# Nanobody mutations against a RelE/ParE family toxin

The target is a type II toxin-antitoxin system toxin of the RelE/ParE family from Saprospirales, and the sequence used may be just one domain of it.

Target sequence: MAQTYQVVVTPQAEESLDAIVGYLLETASDAVAERVRAGIIEEIRGLSNMPQRHGLLQGVDNLLITYRRALKWSYRIIFTVEEEDFLVLVIEIDHGKRNPEELKNVLL

The binder is a nanobody of 113 residues.

Starting sequence: QVQLQESGGGLVQAGGSLRLSCAASGNTYSTPLMGWYRQAPGKEREFVAAINRRGRTNYADSVKGRFTISRDNAKNTVYLQMNSLKPEDTAVYYCASILFHYWGQGTQVTVSS

Backbone model:
């Protein structure tokens, strides 16, 4: 039987999602912004099942925390798994960034 | 949400020692990565030390060999043992729940020559 994990979204990740949605409201439409918000939320909820199936976040291997990423469209959902507590912490959501130095400043 | 309360700051002569404490209260899942930052007047806040729940640590170069971070998970408390203090260590020291960006109110450390 697979273990279900509690998924917690940090305040910073919530702010990042809000910023993504706000950008889409300005540059696209209410319908696009709503679809993107709902899709990212659905992907985050799915992290309650087998979160370790998602690969490690590249370019940040020297940190004290092992980060993983899930992809939804061009967005990355960056999270860590605290195995002893069956807990997934969603720490950041960004738009396909490949600059690990910029991301390291956010993560530690 | 977690609340962080620092203690143990004060005035100490150069070469002396202080031990800072940070008690975390509230939810326990907010503390997988804890640390200390400091800010001297007119300077940006800078990293001092971090510790994960398993006890792995990282230190700023300026404090390696002099400062030791530790934690007691049963008490939800993090410590910073500061030895061989120098006047340039003078700052407000902040405890942090790093992944959640929660900060304590800070505790003043003043190192006199």
């Amino acid at each position: 039987m697979a273990q279900t994990y509690q998924v917690v979204v940090t305040p910073q990740a919530e702010e990042s999602l809000d910023a993504i949605v706000g950008y889409l409201l300005e540059t696209a439409s209410d319908a696009v912004a709503e679809r993107v918000r709902a899709g990212i939320i659905e992907e985050i909820r799915g992290l309650s099942n087998m979160p370790q199936r998602h690969g490690l976040l590249q370019g940040v291997d020297n940190l004290l925390i092992t980060y993983r990423r899930a992809l939804k469209w061009s967005y990355r959902i960056i999270f860590t798994v605290e195995e002893e507590d069956f807990l997934v912490l969603v720490i950041e959501i960004d738009h396909g960034k490949r600059n690990p130095e910029e991301l390291k400043n956010v993560l530690l | 949400q977690v609340q962080l309360q620092e203690s143990g700051g004060g005035l100490v002569q150069a070469g002396g020692s202080l031990r800072l404490s940070c008690a975390a209260s509230g939810n326990t899942y907010s503390t997988p990565l804890m640390g200390w930052y400091r800010q001297a007047p007119g300077k940006e806040r800078e990293f001092v030390a971090a510790i994960n729940r398993r006890g792995r640590t990282n230190y700023a170069d300026s404090v390696k060999g002099r400062f030791t971070i530790s934690r007691d998970n049963a008490k939800n408390t993090v410590y910073l043992q500061m030895n061989s203090l120098k006047p340039e260590d003078t700052a407000v020291y902040y405890c942090a729940s790093i992944l959640f960006h929660y900060w304590g109110q800070g505790t003043q450390v003043t190192v006199s020559s």

The site centers on target strands carrying Val8, Glu82, Leu87, Leu89 and Ile91. Around them lie the helical residues Gln12, Glu15 and Asp85, and the loop residues Leu64, Ile65 and Leu108. Numbering runs sequentially along each chain and follows no antibody scheme.

Every structure and binding outcome here is computed, and none is measured. Each mutant is built from and compared with the baseline, the best design so far.

## 1. R56Y and H101V

Problem: In the binder, Arg56 of CDR2 grazes target Leu64, while His101 of CDR3 rests against target Gln12 and hydrogen-bonds to it. Is the R56Y and H101V mutant predicted to bind less or more avidly than the baseline?

Solution: Less avidly, and no reliable pose emerges. Valine's side chain cannot hydrogen-bond to Gln12, which may matter, but the two mutations cannot be separated.

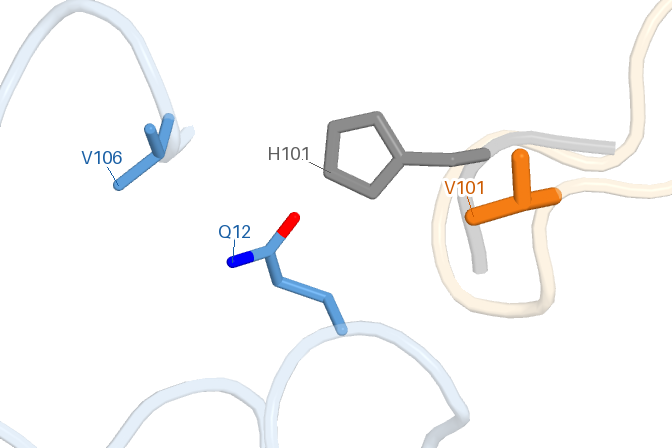
H101V near target Gln12 and Val106, with the old side chain gray, the new one orange and the target's residues blue. The close-ups each come from a single predicted structure, whose polar contacts are dashed; some don't hold up in repeat predictions, and the text doesn't count them.

## 2. L33F and Y102W

Problem: Binder Leu33, in CDR1, nestles against target Leu64, Ile65 and Leu108, and binder Tyr102, in CDR3, brushes target Pro11. Do L33F and Y102W make a better or a worse binder?

Solution: A worse binder, by prediction. Both side chains grow, so crowding is possible, but the pose is too uncertain to tell.

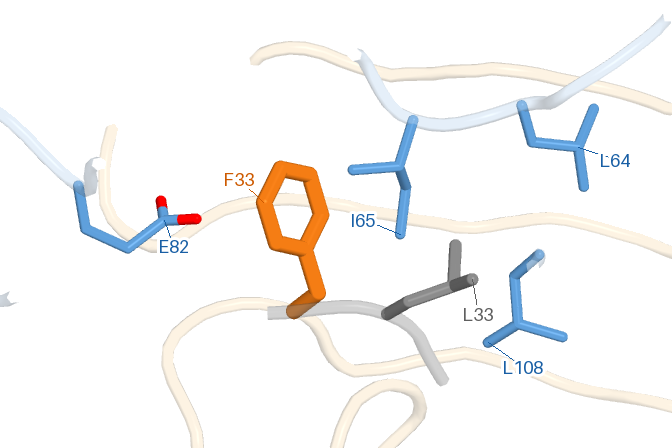
L33F near target Leu64, Ile65, Glu82 and Leu108.

## 3. I51N and N52Y

Problem: In the binder's CDR2, Ile51 hardly reaches target Leu64, while Asn52 hydrogen-bonds to that residue's backbone. Suppose I51N and N52Y are swapped in. Is that an upgrade?

Solution: No, a large predicted downgrade, with no trustworthy pose. Position 51 usually faces a nanobody's core, where asparagine would fit poorly, but either mutation could be responsible.

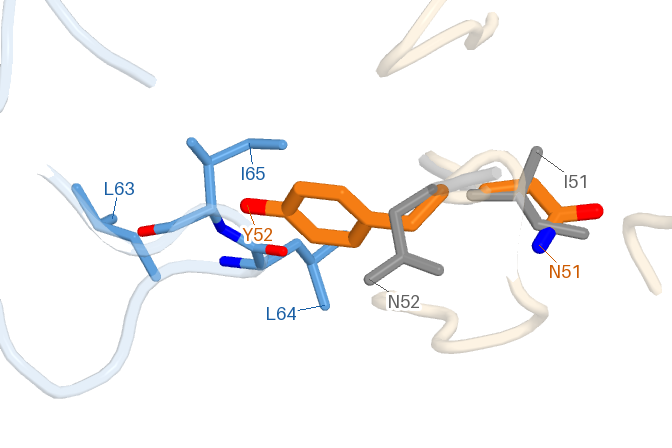
N52Y and I51N laid onto the earlier design's pose, near target Leu63, Leu64 and Ile65.

## 4. H101G

Problem: H101G removes the binder side chain that touches and hydrogen-bonds to target Gln12. True or false: binding changes very little.

Solution: False; predicted binding deteriorates sharply, and the pose becomes uncertain. Losing the Gln12 contact and making CDR3 more flexible are both plausible causes.

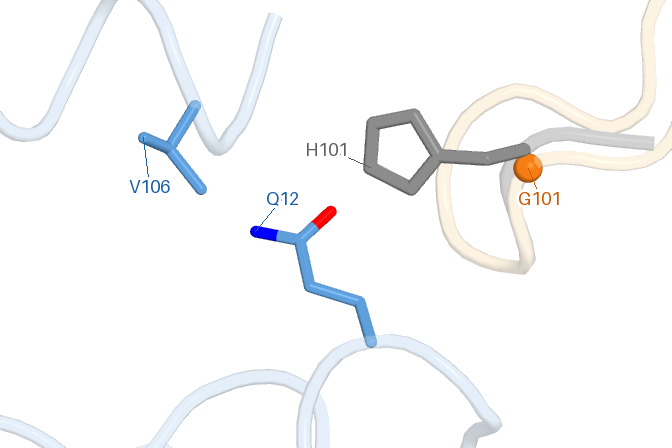
H101G laid onto the earlier design's pose, near target Gln12 and Val106.

## 5. L33N and Y102L

Problem: L33N replaces the binder leucine lying against target Leu64, Ile65 and Leu108, and Y102L replaces the tyrosine skimming target Pro11. Should this mutant bind less or more avidly?

Solution: Far less avidly, the prediction says, and it has no dependable pose. A polar amide probably suits those three hydrophobic neighbors poorly, though Y102L may share the blame.

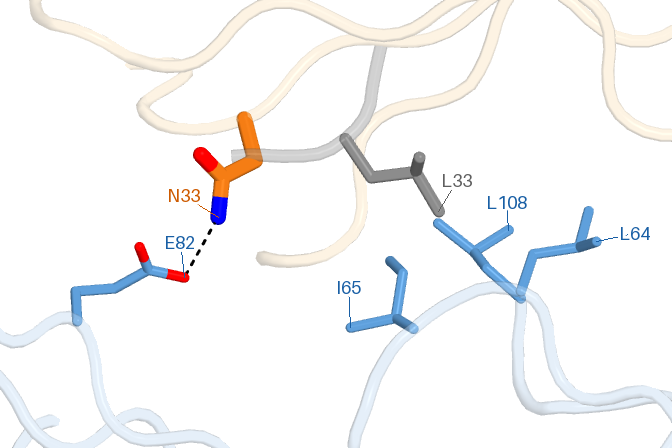
L33N near target Leu64, Ile65, Glu82 and Leu108.

## 6. N58V and H101R

Problem: Binder Asn58, in CDR2, lies against target Leu64, and binder His101 hydrogen-bonds to target Gln12. Do N58V and H101R give a better or a worse binder?

Solution: A better predicted binder, which becomes the baseline. Val58 meets Leu64 with a nonpolar surface. Arg101 keeps the Gln12 contacts and adds a salt bridge to target Glu15, presumably thanks to its length and charge. Either or both may account for the gain.

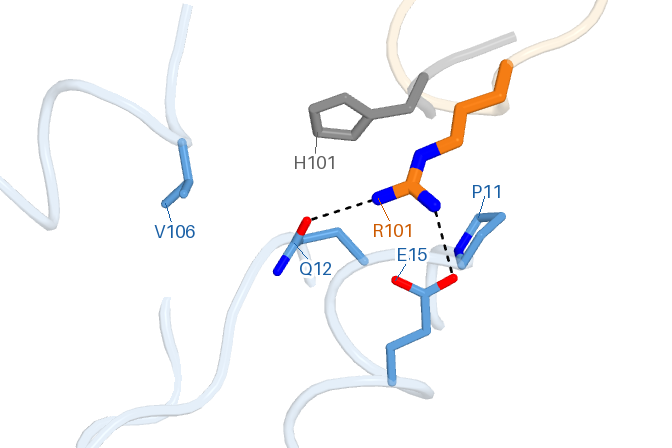
H101R near target Pro11, Gln12, Glu15 and Val106.

## 7. R56I and R101Y

Problem: Binder Arg56 only skims target Leu64, while binder Arg101 engages target Gln12 and Glu15. Would R56I with R101Y be an upgrade?

Solution: No, a predicted downgrade. Ile56 settles against target Leu63 and Leu64, and Tyr101 still hydrogen-bonds to Gln12, but the Glu15 salt bridge is gone. The lost charge pair may outweigh the added hydrophobic contact.

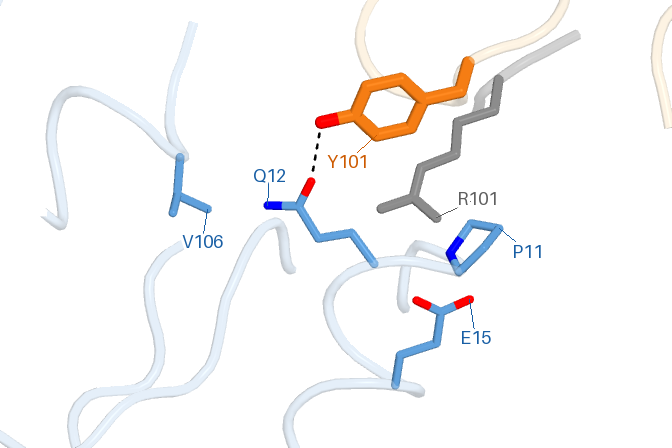
R101Y near target Pro11, Gln12, Glu15 and Val106.

## 8. L33F

Problem: L33F now comes alone, replacing the binder leucine that touches target Leu64, Ile65 and Leu108. True or false: binding hardly changes.

Solution: False; modelled binding deteriorates. Phe33 touches target Ile65 and Glu82 but leaves both leucines, and binder Asn52 loses its hydrogen bond to the Leu64 backbone. The ring seems to fit this space less well than leucine.

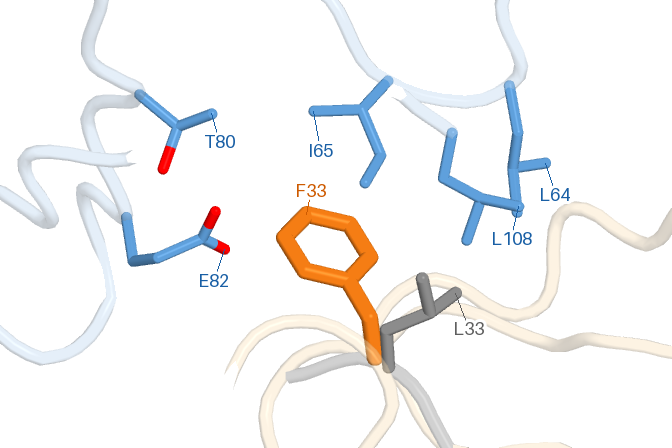
L33F near target Leu64, Ile65, Thr80, Glu82 and Leu108.

## 9. R53S

Problem: Binder Arg53, in CDR2, forms a salt bridge with target Asp85 in this baseline. Does the R53S mutant bind less or more avidly?

Solution: About equally avidly, as computed, so the baseline stays. Ser53 hydrogen-bonds to target Glu82, which may make up for the lost salt bridge.

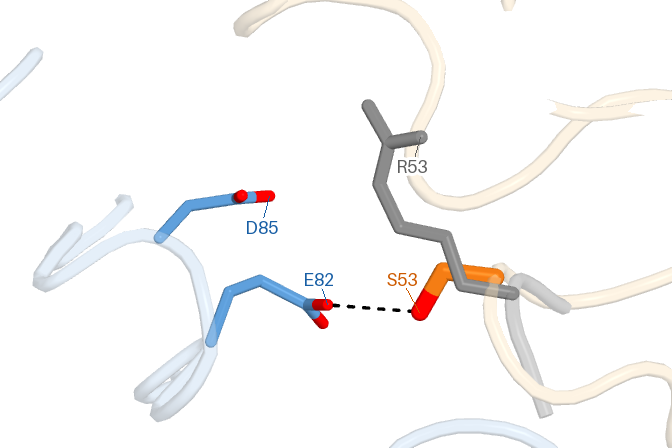
R53S near target Glu82 and Asp85.

## 10. A50L

Problem: Binder Ala50, in CDR2, makes only glancing contact with target Leu64 and Leu108. Does A50L yield a better or a worse binder?

Solution: A worse one, in the model. Leu50 rests on Leu64, but binder Arg101 trades its Glu15 salt bridge for a hydrogen bond to the backbone of target Val106. The extra bulk may nudge the binder out of position.

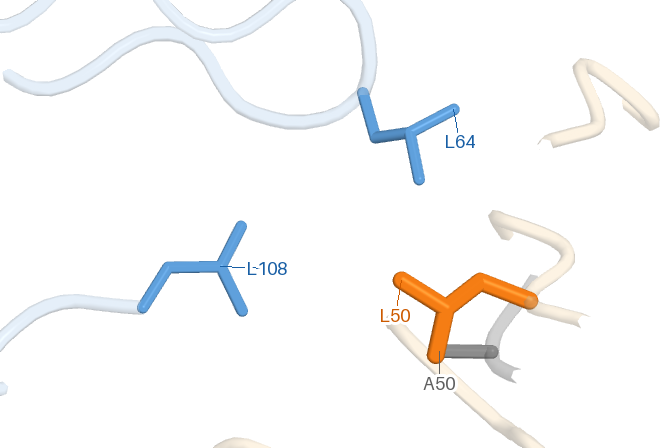
A50L near target Leu64 and Leu108.

## 11. Y29W and L33F

Problem: Binder Tyr29, in CDR1, covers target Val8 and Leu87, and binder Leu33 meets target Leu64, Ile65 and Leu108. Suppose Y29W and L33F go in together. Is that an upgrade?

Solution: No, a computed downgrade. Trp29 finds no new partners, and Phe33 keeps only Ile65. The hydrogen bond to the Leu64 backbone passes from binder Asn52 to Arg56. L33F is unfavorable alone, so it could explain this result too.

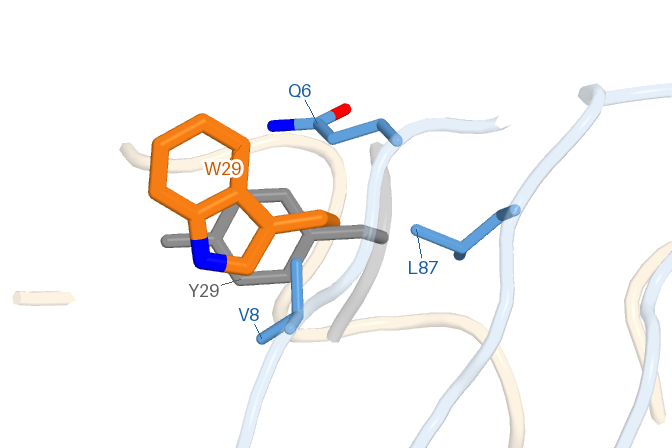
Y29W near target Gln6, Val8 and Leu87.

## 12. V58L and L99F

Problem: Binder Val58 touches target Leu64, and binder Leu99, in CDR3, touches target Ile91. True or false: V58L with L99F changes binding very little.

Solution: False; predicted binding improves, and this mutant becomes the baseline. Leu58 stays on Leu64, while Phe99 spans target Ile65, Tyr67 and Ile91, although binder Phe100 lets go of target Thr10. The ring's wider hydrophobic coverage is a likely reason, but V58L may contribute.

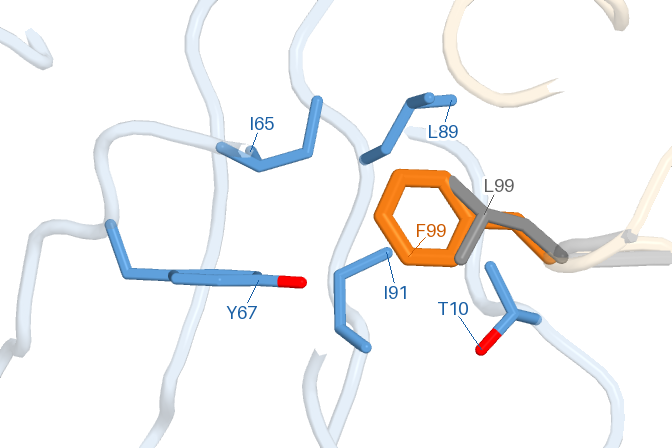
L99F near target Thr10, Ile65, Tyr67, Leu89 and Ile91.

## 13. R53N and F99N

Problem: Binder Arg53 now forms salt bridges with target Glu82 and Asp85, and binder Phe99 covers target Ile65, Tyr67 and Ile91. With R53N and F99N, is binding less or more avid?

Solution: Much less avid, by prediction. Asn53 hydrogen-bonds to Glu82, and Asn99 retains only Ile91. Binder Phe100 regains target Thr10, while Arg101 slips off target Pro11. Since serine is tolerated at 53 in an earlier baseline, the lost ring at 99 is the stronger suspect.

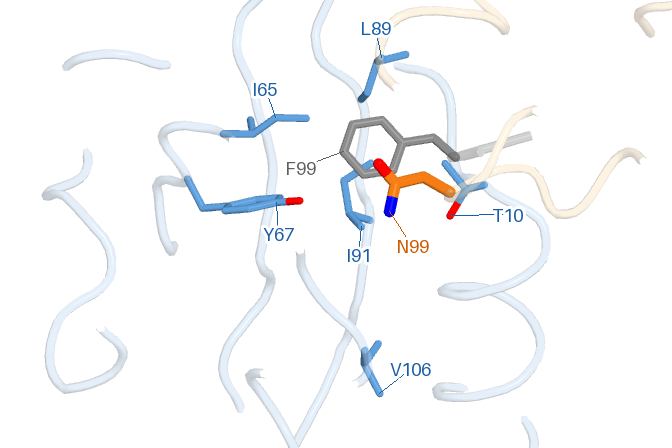
F99N near target Thr10, Ile65, Tyr67, Leu89, Ile91 and Val106.

## 14. R53H and R101Y

Problem: Binder Arg53 pairs with target Glu82 and Asp85, while binder Arg101 contacts target Pro11, Gln12 and Glu15. Do R53H and R101Y make a better or a worse binder?

Solution: A worse predicted binder. His53 scarcely reaches Asp85, and Tyr101 keeps its three neighbors but offers Glu15 only a hydrogen bond. Binder Phe47 and Arg54 gain contacts, while Leu33 and Asn52 lose some. Giving up the salt bridges at both positions probably costs more than the rearrangement returns.

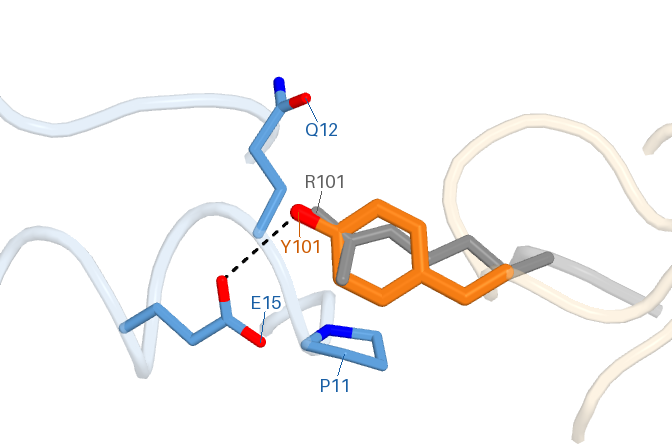
R101Y near target Pro11, Gln12 and Glu15.

## 15. R53W

Problem: R53W replaces the binder arginine that bridges to target Glu82 and Asp85. Is that an upgrade?

Solution: No, a modelled downgrade. Trp53 leans on Glu82 and hydrogen-bonds to it, but the salt bridges vanish and binder Leu33 leaves target Leu64. Given the serine result, bulk may matter here as much as lost charge.

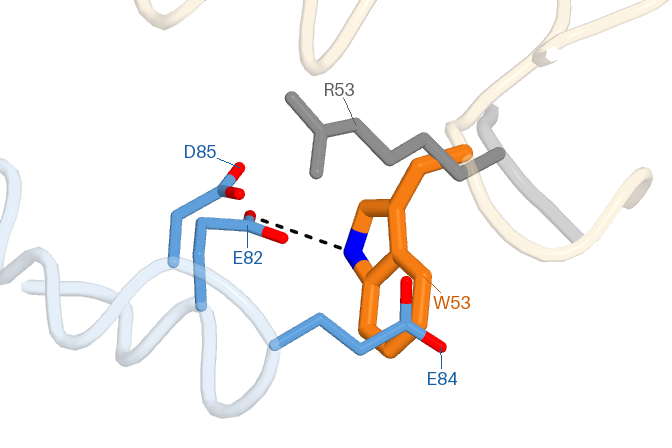
R53W near target Glu82, Glu84 and Asp85.

## 16. A50L and I98M

Problem: Binder Ala50 lightly touches target Leu64 and Leu108, and binder Ile98, in CDR3, sits against Leu108. True or false: A50L with I98M leaves binding much as it is.

Solution: False; computed binding deteriorates greatly. Leu50 meets both leucines, Met98 keeps Leu108 and binder Phe100 gains target Thr10, while binder Arg53 loses its bridge to target Asp85. These contacts do not explain so large a drop.

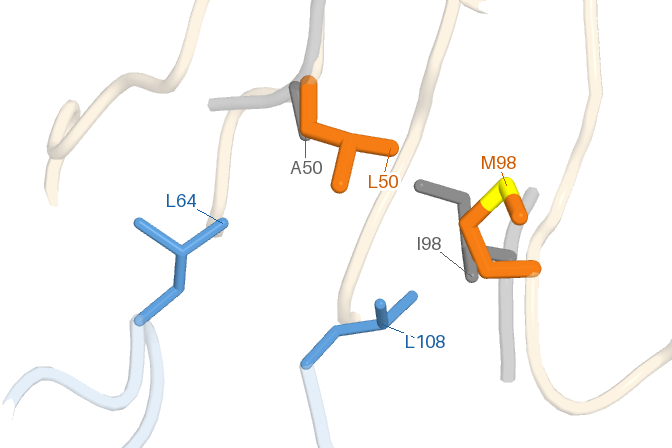
A50L and I98M near target Leu64 and Leu108.

## 17. A50L and F100Y

Problem: Binder Ala50 sits at the fringe of target Leu64 and Leu108, and binder Phe100, in CDR3, lies on target Val8 and Leu89. Does the A50L and F100Y mutant bind less or more avidly?

Solution: Less avidly, according to the model. Leu50 contacts Leu64, Tyr100 keeps only Leu89, and binder Ile98 parts from Leu108. Thinner hydrophobic contact may be the cause, but F100Y cannot be judged apart from A50L.

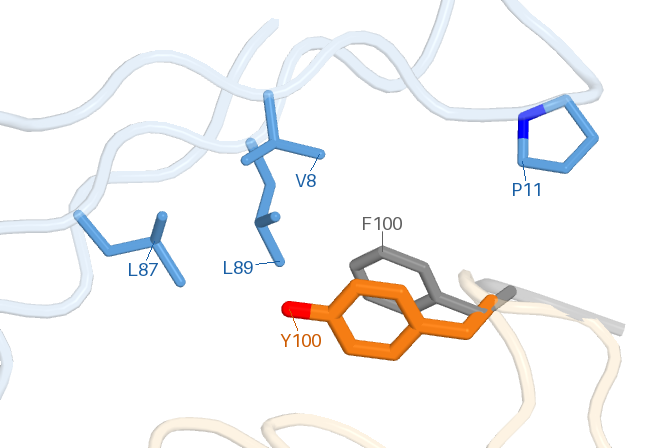
F100Y near target Val8, Pro11, Leu87 and Leu89.

## 18. A50L

Problem: A50L now enters the current baseline alone, where binder Ala50 just brushes target Leu64 and Leu108. Is the result a better or a worse binder?

Solution: A far worse binder, by prediction. Leu50 touches Leu64, and binder Arg101 loses target Pro11, which seems too little to explain the drop. Every mutant with Leu50 falls behind its baseline, suggesting that this spot has little spare room.

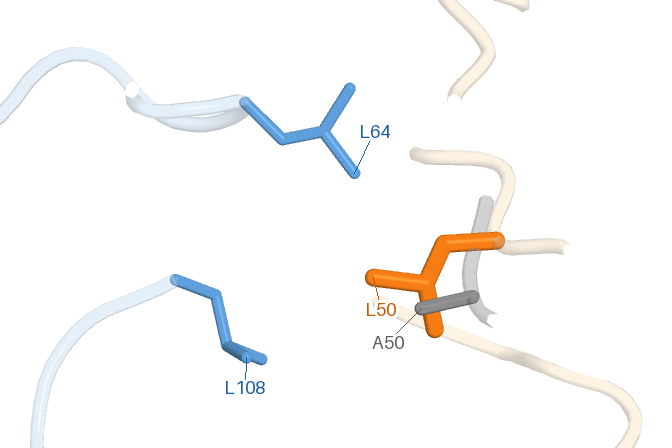
A50L near target Leu64 and Leu108.

## 19. N52W

Problem: Binder Asn52 hydrogen-bonds to the backbone of target Leu64. Suppose N52W is swapped in. Is that an upgrade?

Solution: Yes, a large predicted upgrade, and it is carried forward. The pose shifts, and Trp52 lies across target Thr80, Glu82 and Leu89. Binder Pro32 takes over target Leu87 from Tyr29, and framework Phe47 takes over target Leu64 and Leu108 from Leu33. Broad ring contact with the strands appears to outweigh the lost hydrogen bond. The earlier setback with tyrosine here may therefore reflect its companion I51N, its different ring or its different baseline.

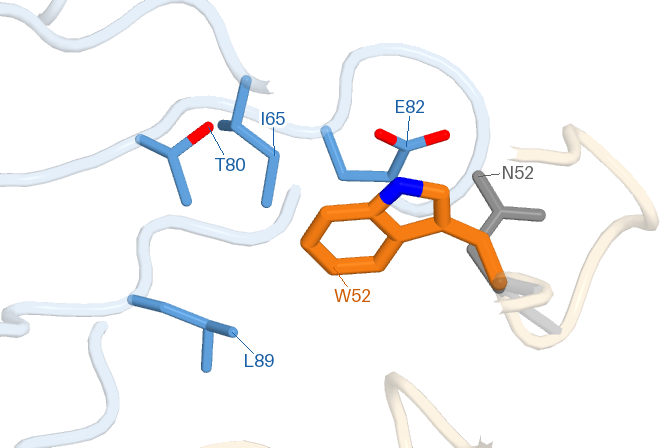
N52W, with the old binder laid onto the new pose, near target Ile65, Thr80, Glu82 and Leu89.

## What this target wants

The best design overall carries N52W, N58L, L99F and H101R. It is predicted to bind far better than the starting nanobody, with a confidently modelled interface.

Final sequence: QVQLQESGGGLVQAGGSLRLSCAASGNTYSTPLMGWYRQAPGKEREFVAAIWRRGRTLYADSVKGRFTISRDNAKNTVYLQMNSLKPEDTAVYYCASIFFRYWGQGTQVTVSS

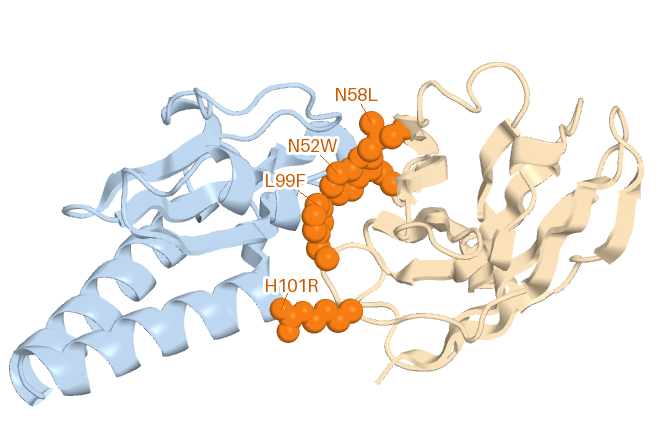
The whole final complex, with the target pale blue, the binder pale orange and the side chains that differ from the start as orange spheres.

The predictions favor a hydrophobic center rich in aromatic rings. Binder Trp52, the one gain traced to a single mutation, covers target Thr80, Glu82 and Leu89. In the final pose, binder Phe99 meets target Thr10, Ile65, Ile91 and Leu108, and Phe100 meets Val8, Thr10, Pro11 and Leu89. The binder's Tyr29, Pro32, Phe47, Leu58 and Ile98 complete the nonpolar surface.

Around that center, the predictions favor long, positive side chains facing the target's acids. Binder Arg101 hydrogen-bonds to target Gln12 and pairs with Glu15. In the shifted pose, binder Arg54 and Arg56 bridge to target Asp85 and Glu82 respectively, taking over from Arg53.

On their own, glycine at binder position 101, phenylalanine at 33, leucine at 50 and tryptophan at 53 all lower predicted binding. Asparagine at 33, 51 or 99 and valine or tyrosine at 101 also look unpromising, though they appear only in paired mutations. All of these results precede the shift in pose, so they may not carry over fully to the final design.